The starting design was a nanobody, a single antibody domain of 116 residues, modelled against the anti-sigma F factor antagonist from an unclassified member of the Eubacteriales. Proteins of this family help to control the sporulation sigma factor F. Both the complexes described here and the effects attributed to each edit were computed from predicted structures and scored at the binding interface; nothing was measured. Residues are numbered sequentially along each chain, not by an antibody scheme.

Target sequence: MKLVYKCIGKNMVVKFIGEIDHHQSKTVREEIDSVIYNDNIKNIIFDFSNVDFMDSSGIGMILGRYKKVEDKDGKIFLVNVRGNLDDIFKISGLYSVAQKYNTVSEALEVV

Starting nanobody sequence: EVQLQASGGGLVQAGGSLRLSCAASRSLSDFAAVGWYRQAPGKQRELVASIFEDIANLYPDSVKGRFAISRDNAENTVYLQMNSLKPEDTAVYYCNTLTRSGRVFWGQGTQVTVSS

The two are predicted to dock like this:
């Protein structure tokens, strides 16, 4: 699994390539956290266009980033969420703290 | 596989309180999330509360501040404390679990009816 990102102002767009499991979630957390701190990121847009499966450690990674940006009124956006992944996000309660959009462009319009 | 047994529903006046229980047939630590959903007649099932691991308790805005989810790992039981109940909280309440691989297990529902 690889993490590709870019920053647009205080917004970080994160794209995952491959599957997210608990072995990789620590490295992903550390990399995203470094960017949040160094670039003063407020909002994070997670792009799942290349993700069909994510175990619970991936959901924990997203929730942890929500808590990091919550204090500065930052938002988490989840885009390109498909099929079974959408069901898991609903059941976990993730959508109570993160906003679902169809595309990165749509999420960027509301930041 | 897990069996989930929800209980504690009933009739309560508006402004009152009720506590739901959900007993699991195996350790709650086996699951990534445990939660409560509800379904009113003619509506879709909606989240009420979720405990995601030791990371977060999650609530929709409609119940935030009024409802509290908790668990007792020694008893393998999830609770939902519902305070300041309103008629619009009337629904069948379901508990569920989510495994780390993404499987979902549902309990049977328990009816909560809030009279005005």
């Amino acid at each position: 699994m690889k993490l590709v990102y870019k920053c647009i102002g205080k917004n970080m767009v994160v794209k995952f390539i491959g599957e997210i499991d608990h072995h990789q979630s620590k490295t992903v957390r550390e990399e995203i956290d470094s960017v949040i701190y160094n670039d003063n990121i407020k909002n994070i847009i997670f792009d799942f266009s290349n993700v069909d499966f994510m175990d619970s450690s991936g959901i924990g990674m997203i929730l942890g980033r929500y808590k990091k940006v919550e204090d500065k009124d930052g938002k988490i956006f989840l885009v390109n969420v498909r099929g079974n992944l959408d069901d898991i996000f609903k059941i976990s309660g993730l959508y109570s703290v993160a906003q679902k959009y169809n595309t990165v462009s749509e999420a960027l319009e509301v930041v | 596989e897990v069996q989930l047994q929800a209980s504690g529903g009933g009739l309560v006046q508006a402004g009152g309180s009720l506590r739901l229980s959900c007993a699991a047939s195996r350790s709650l630590s086996d699951f990534a999330a445990v939660g409560w959903y509800r379904q009113a007649p003619g509506k879709q099932r909606e989240l009420v509360a979720s405990i995601f691991e030791d990371i977060a308790n999650l609530y929709p805005d409609s119940v935030k501040g009024r409802f509290a989810i908790s668990r007792d790992n020694a008893e393998n039981t999830v609770y939902l404390q519902m305070n300041s109940l309103k008629p619009e909280d009337t629904a069948v309440y379901y508990c569920n679990t989510l495994t780390r691989s993404g499987r979902v297990f549902w309990g049977q529902g328990t009816q909560v009816t809030v009279s005005s």

In the predicted complex, the nanobody sat across two target helices, one running from about Ser56 to Glu70 and the other from Ile88 to Val97. Its second binding loop (CDR2) lay mainly on the first helix: Phe52 packed against the target's Ser56, Ile59, Gly60, Leu63 and Ser92, Ile55 against Gly60 and Leu63, and Leu58 against Leu63, Gly93 and Val97. The side chain of binder Ser50 hydrogen-bonded to the backbone of the target's Ser92. In the third loop (CDR3), Leu98 and Val104 rested on the target's Ile91, while the backbone of Arg100 hydrogen-bonded to that of Ser56. The framework contributed Tyr37, Leu47 and Trp106, around the target's Ile91 and Gly93.

The first design carried Leu58Ile + Val104Pro in the starting nanobody, and the pair was predicted to weaken binding. Ile58 kept the target's Leu63 and Val97 but lost Gly93, while Pro104 still packed on Ile91. New contacts from binder Ala56 and Lys64 reached the target's Lys67, Tyr66 and Glu70, but Tyr37, Ser50 and Phe52 lost contacts at Ile91 and Ser92. Those losses may have outweighed the gains. The starting nanobody remained the working design.

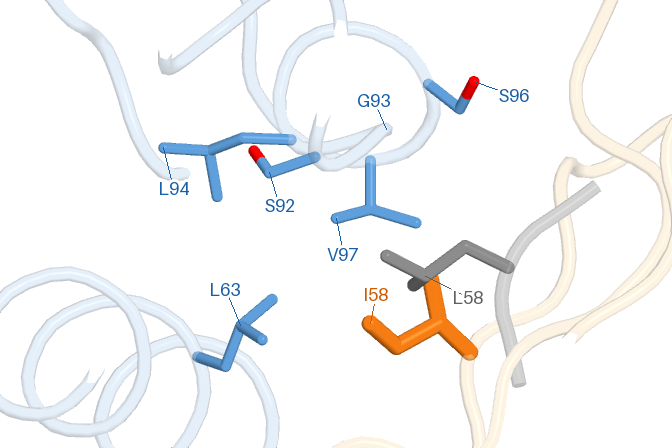
Close-up of Leu58Ile near the target's Leu63, Gly93 and Val97, with the old side chain in gray, the new one in orange and target residues in blue. Dashes in these pictures mark polar contacts in a single prediction; only those that persist from model to model count as bonds in the text.

Leu58Ile + Gly102Leu, again made in the starting nanobody, was predicted to strengthen binding. Ile58 made the same contacts as before. At position 102, in CDR3, glycine had only brushed the target's Ile88; leucine packed on Asp55, Ser56, Ile59 and Ile88. This new apolar surface probably helped, although Leu58Ile was not separated from it. Both edits were carried into the working design, even though the Ser50 hydrogen bond to Ser92 was lost.

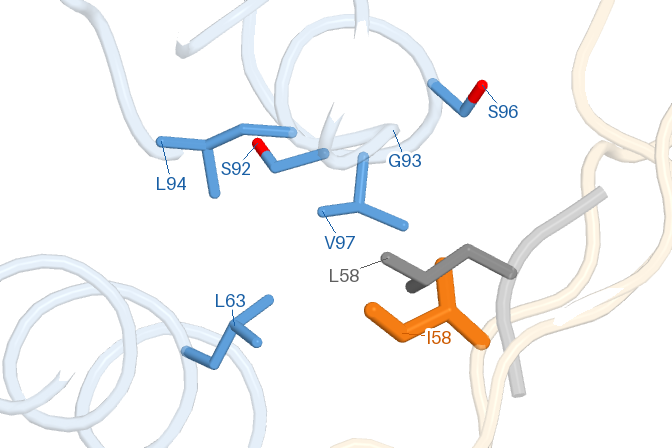
Close-up of Leu58Ile in the second design, with the target's Leu63, Gly93 and Val97.

Arg100Glu + Leu102Gln followed, and the predicted effect was a large loss of binding. The model gave no reliable placement for either new side chain, so their contacts could not be read. Polar glutamine may have suited the apolar surface of the target's Ile59 and Ile88 less well than leucine, but the change at Arg100 could equally have been responsible. The working design was unchanged.

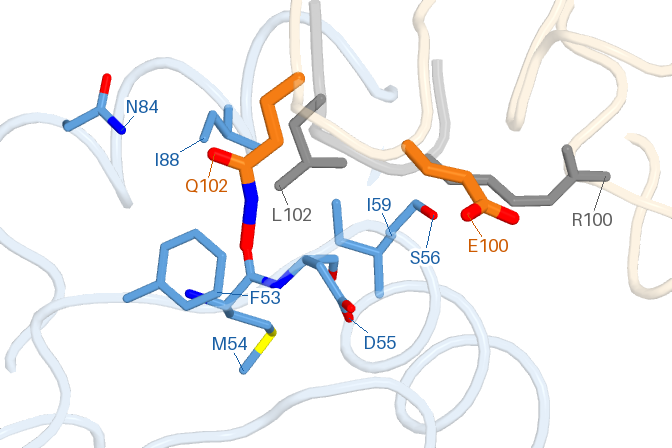
Close-up of Arg100Glu and Leu102Gln near the target's Asp55, Ser56, Ile59 and Ile88.

Val104Pro was next made alone, and it was predicted to strengthen binding. Both valine and proline packed on the target's Ile91, and binder Leu98 now packed there too. Arg100 lost its packing on Ser56 and Leu102 its contact with Ile88, so the contact changes do not clearly explain the gain. The same edit had been part of the weaker first design, which lacked Leu102. Pro104 joined the working design.

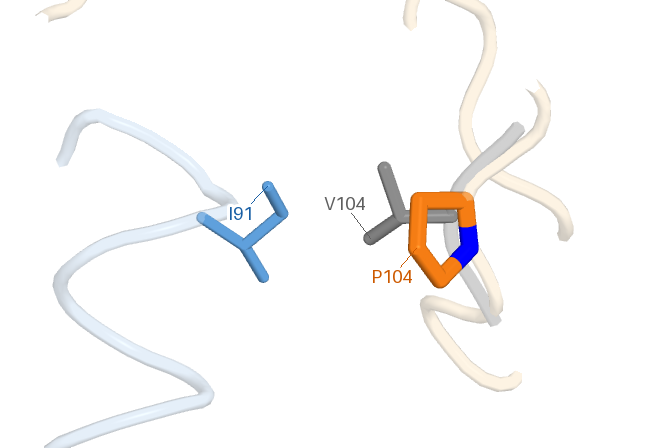
Close-up of Val104Pro beside the target's Ile91.

With Leu102Arg + Pro104Tyr, binding was predicted to weaken greatly. Neither replacement was placed with confidence. The leucine had packed on the target's Asp55, Ser56 and Ile59, and the proline on Ile91; a charged arginine was perhaps a poor substitute beside Ile59, though the tyrosine may have contributed as much. The working design kept Leu102 and Pro104.

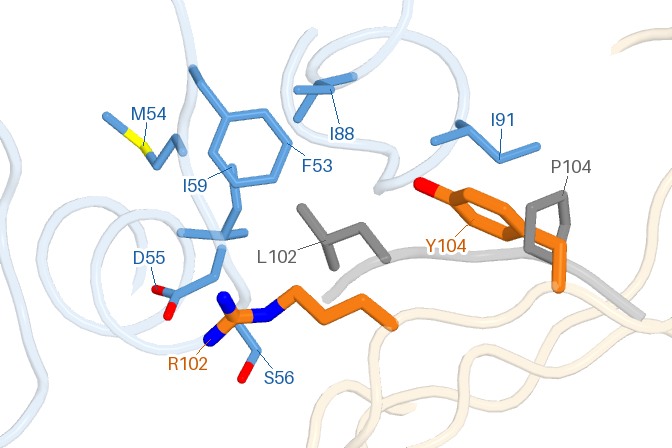
Close-up of Leu102Arg and Pro104Tyr, laid onto the earlier design's pose, near the target's Asp55, Ser56, Ile59 and Ile91.

Ile55Asn + Ile58Phe in CDR2 was likewise predicted to weaken binding greatly. Phe58 reached further than isoleucine, touching the target's Leu63, Tyr66 and Lys67, but Asn55 gave up the packing that Ile55 had made on Gly60 and Leu63. Loss of an apolar side chain there is a plausible cause, although the pair was not separated. The working design stayed as it was.

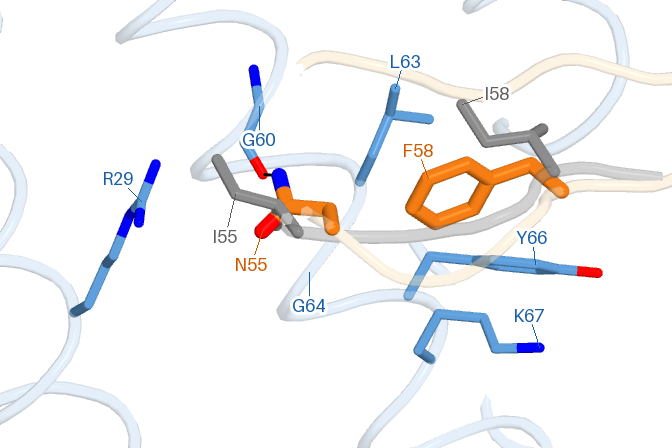
Close-up of Ile55Asn and Ile58Phe, with the old binder laid onto the new pose, near the target's Gly60, Leu63, Tyr66 and Lys67.

The next design combined Tyr59Lys + Ser101Asn and was predicted to bind less well than the working design. Tyr59 had only grazed the target's Ser96, and Lys59 made no lasting contact. Residue 101 stayed at the margin of Asp55 as either serine or asparagine. Such small differences do not explain the result, and neither edit was kept.

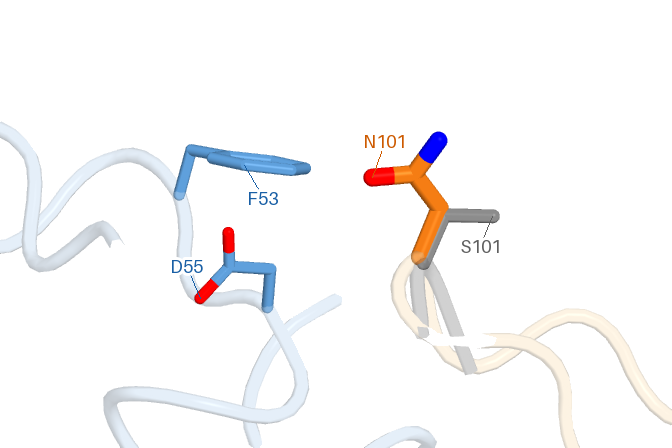
Close-up of Ser101Asn near the target's Phe53 and Asp55.

Arg100Lys was predicted to leave binding about the same. The backbone of residue 100 kept its hydrogen bonds to the target's Ser56, and the side chain kept its positive charge, which probably accounts for the small effect. Arg100 was retained in the working design.

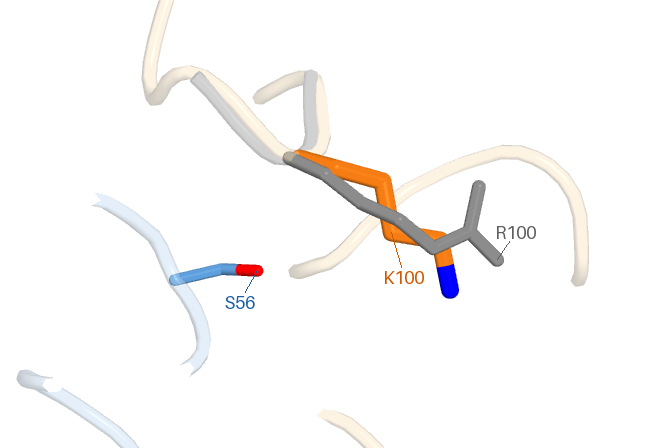
Close-up of Arg100Lys beside the target's Ser56.

Phe52Tyr + Leu98Pro was predicted to cause a large loss of binding. Phe52 had packed on the target's Ser56, Ile59 and Leu63, and Leu98 on Ile91, but neither replacement was modelled in a dependable position. The hydroxyl that tyrosine brings to an apolar patch may have been unfavorable; the proline is an equally possible cause. The working design did not change.

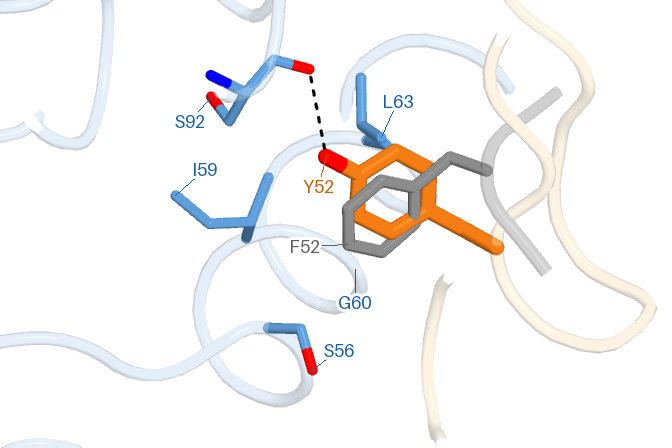
Close-up of Phe52Tyr near the target's Ser56, Ile59, Gly60 and Leu63.

For Ala56Gly + Thr99Ser, the prediction was stronger binding. Gly56 no longer touched the target's Lys67, and Ser99 came only to the edge of Ser56, so the edited residues themselves offered little explanation. Around them, Tyr37 packed on Gly93, the backbone of Leu47 hydrogen-bonded to Ser96 and Ile55 reached Gly64, while Leu98 lost Ile91. A slight resettling of the binder may have helped. Both edits entered the working design, with the credit undivided.

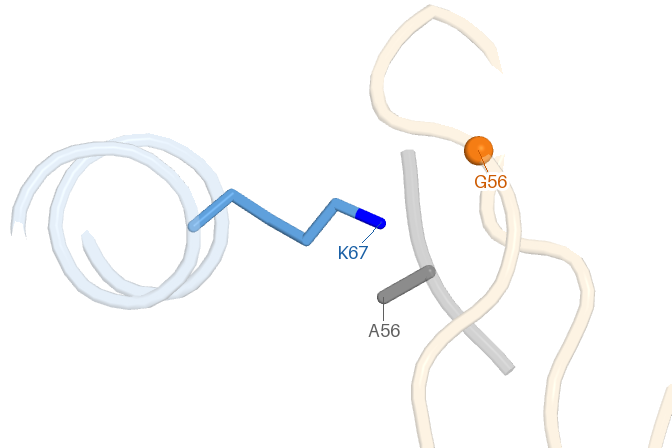
Close-up of Ala56Gly near the target's Lys67.

Leu98Phe + Arg100Ser was predicted to weaken binding. Phe98 packed on the target's Ile91 as well as Ser92, where Leu98 had touched only Ser92, and Ser100 preserved the backbone hydrogen bonds to Ser56. The listed contacts therefore do not account for the loss. The working design kept Leu98 and Arg100.

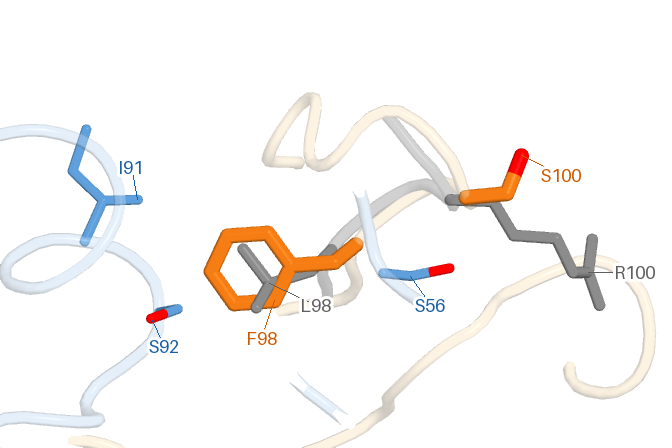
Close-up of Leu98Phe and Arg100Ser near the target's Ser56, Ile91 and Ser92.

Leu98Trp + Leu102Tyr placed two large aromatic residues in CDR3, and binding was predicted to weaken greatly. Trp98 packed on the target's Ile91 and Ser92, and Tyr102 added Ile88 and Ser92 to the contacts leucine had made, while binder Ile58 lost Val97. More contact did not mean a better prediction; the added bulk may have fitted poorly. Neither edit was carried forward.

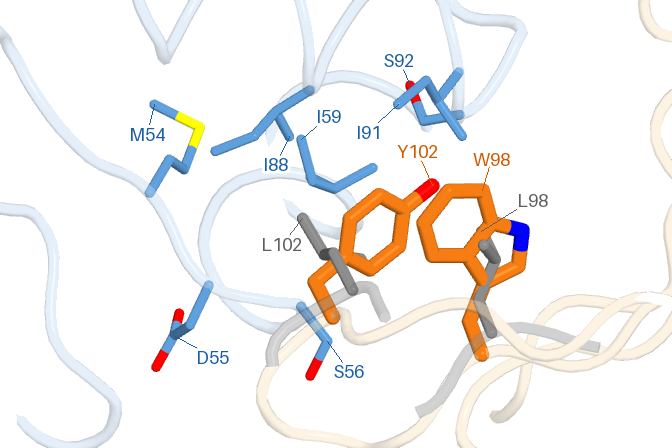
Close-up of Leu98Trp and Leu102Tyr near the target's Asp55, Ile59, Ile88, Ile91 and Ser92.

Leu98Gly + Leu102Val was also predicted to weaken binding greatly. Neither new residue had a trustworthy position. Glycine left no side chain to replace leucine's packing on the target's Ser92, which may have mattered, but the contribution of Val102 could not be separated. The working design was unaltered.

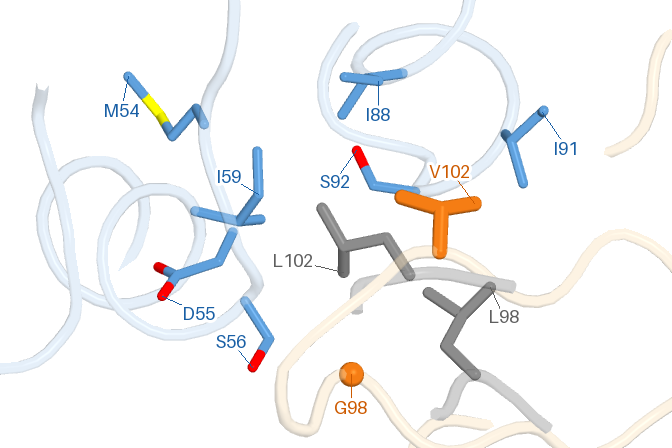
Close-up of Leu98Gly and Leu102Val near the target's Asp55, Ser56, Ile59 and Ser92.

In the design with Arg100Pro + Leu102Phe, the predicted effect was again a large weakening. Pro100 lost the backbone hydrogen bonds to the target's Ser56 and barely met that residue. Phe102 kept leucine's contacts and added Ile88 and Ser92. The lost hydrogen bonds may have contributed, but the pair cannot be divided. The working design retained Arg100 and Leu102.

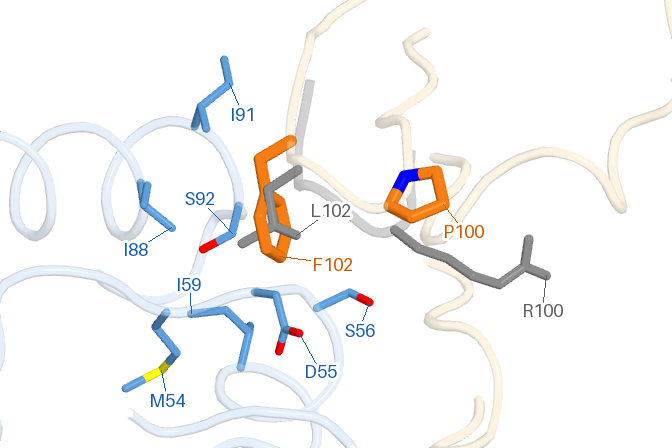
Close-up of Arg100Pro and Leu102Phe near the target's Asp55, Ser56, Ile59, Ile88 and Ser92.

Ile55His, made alone, was predicted to weaken binding greatly. Isoleucine had packed on the target's Gly60, Leu63 and Gly64. The histidine side chain hydrogen-bonded to the backbone of Gly60 but kept packing only on that residue, and the salt bridge between binder Asp61 and the target's Lys75 disappeared. A polar ring was probably a poor exchange for an apolar side chain beside Leu63. Ile55 stayed in the working design.

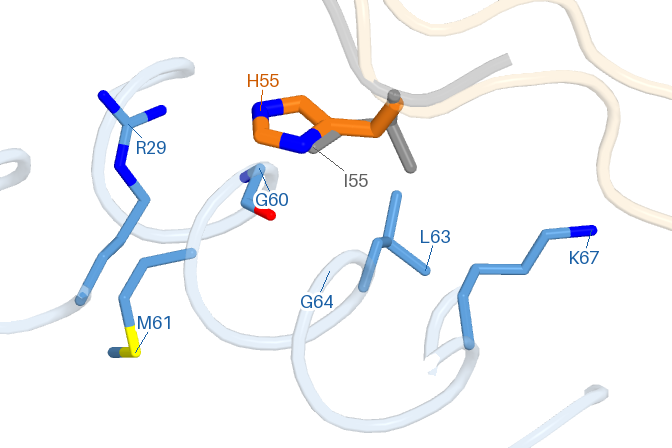
Close-up of Ile55His near the target's Gly60, Leu63, Gly64 and Lys67.

Phe52Leu + Leu98Val was predicted to weaken binding greatly. Phe52 had covered the target's Ser56, Ile59, Gly60 and Leu63, and Leu98 had packed on Ser92; the replacements had no clear modelled placement. Both were smaller than the residues they replaced, so lost apolar surface is a possible reason. The working design again stood.

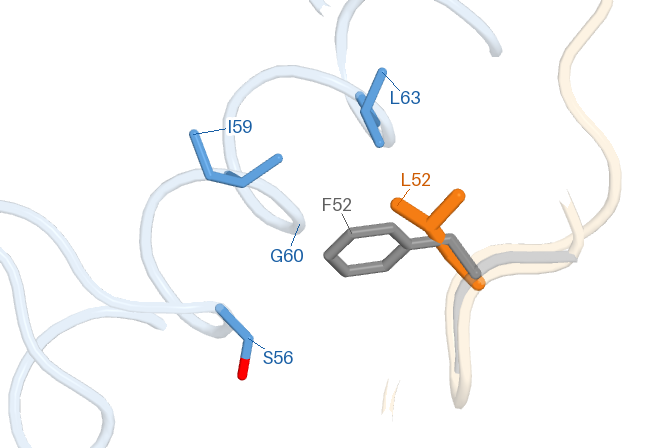
Close-up of Phe52Leu, laid onto the earlier design's pose, near the target's Ser56, Ile59, Gly60 and Leu63.

Ser99Gly was predicted to make little difference to binding. Residue 99 remained at the fringe of the target's Ser56 with or without its side chain, which fits the small effect. Tyr37 lost its packing on Gly93. Ser99 was kept.

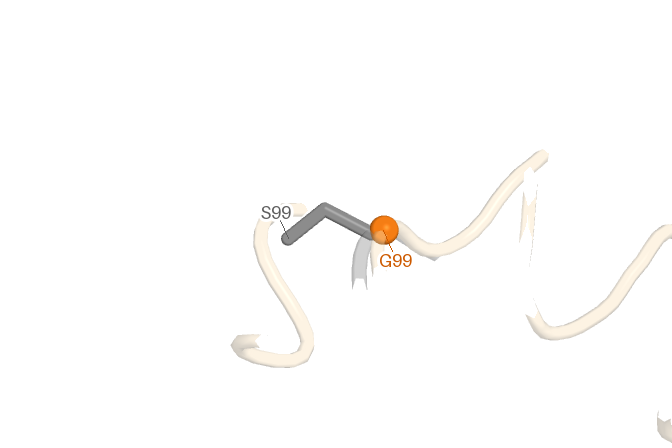
Close-up of Ser99Gly, with no target residue near enough to be drawn.

Ile55Val + Leu102Val was predicted to strengthen binding. Val55 kept the target's Gly60 and Leu63 and exchanged Gly64 for Lys67. Val102 kept Asp55 and Ser56 and exchanged Ile59 for Ile88, while binder Ile58 lost Val97. Both positions remained apolar with a slightly smaller side chain, which may have suited the surface, but the gain cannot be assigned to either edit. Both entered the working design.

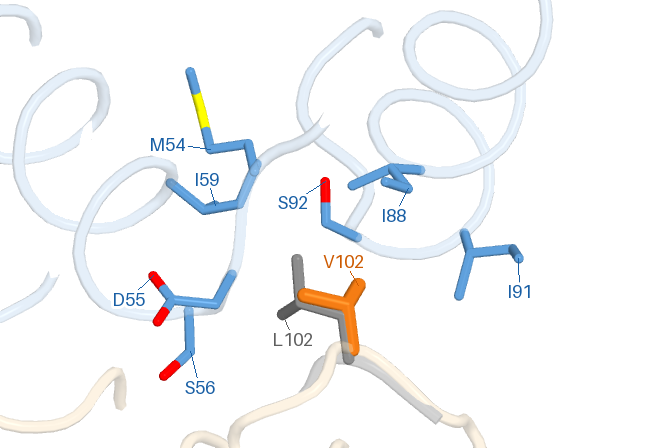
Close-up of Leu102Val near the target's Asp55, Ser56, Ile59 and Ile88.

This was the best design overall, and it was predicted to bind far more strongly than the starting nanobody. It differed by Ile55Val, Ala56Gly, Leu58Ile, Thr99Ser, Gly102Val and Val104Pro.

Final nanobody sequence: EVQLQASGGGLVQAGGSLRLSCAASRSLSDFAAVGWYRQAPGKQRELVASIFEDVGNIYPDSVKGRFAISRDNAENTVYLQMNSLKPEDTAVYYCNTLSRSVRPFWGQGTQVTVSS

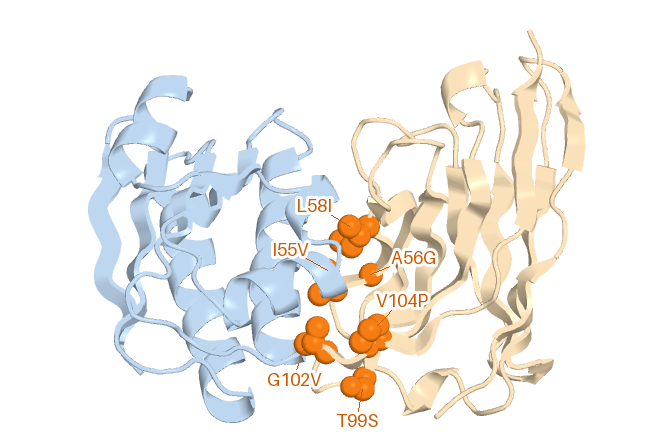
The whole final complex, with the target in pale blue, the binder in pale orange and the side chains that differ from the start as orange spheres.

Taken together, the predictions favor a binder that lays compact apolar side chains along the target's two helices. In CDR2, Phe52 covered Ser56, Ile59, Gly60 and Leu63, and neither tyrosine nor leucine was retained there, though each was modelled only alongside a change at Leu98. Position 55 favored a branched apolar residue against Gly60 and Leu63: histidine alone was strongly unfavorable, and asparagine failed in a pair. Isoleucine at position 58 also served beside Leu63, but its own effect was never isolated.

In CDR3, position 102 favored leucine or valine near Asp55, Ser56 and the neighboring isoleucines. Polar, charged and aromatic replacements accompanied losses, always with a second edit. Leu98 was best left alone on present evidence, since every design that changed it fared worse, though never as a single edit. Position 100 mattered mainly through its backbone hydrogen bonds to Ser56; lysine was tolerated, while proline lost those bonds in a much weaker pair. Proline at 104, against Ile91, helped when introduced alone into the design carrying Leu102. Position 99 tolerated serine or glycine.

At the edge of the interface, the final model also placed binder Asp61 in a salt bridge with the target's Lys75, and Lys64 in one with Glu70, so opposite charges appear suitable there, although neither position was varied. The main things to avoid are polar side chains at position 55 and, more tentatively, bulky aromatics at 98 and 102. Added contacts alone were a poor guide to predicted strength.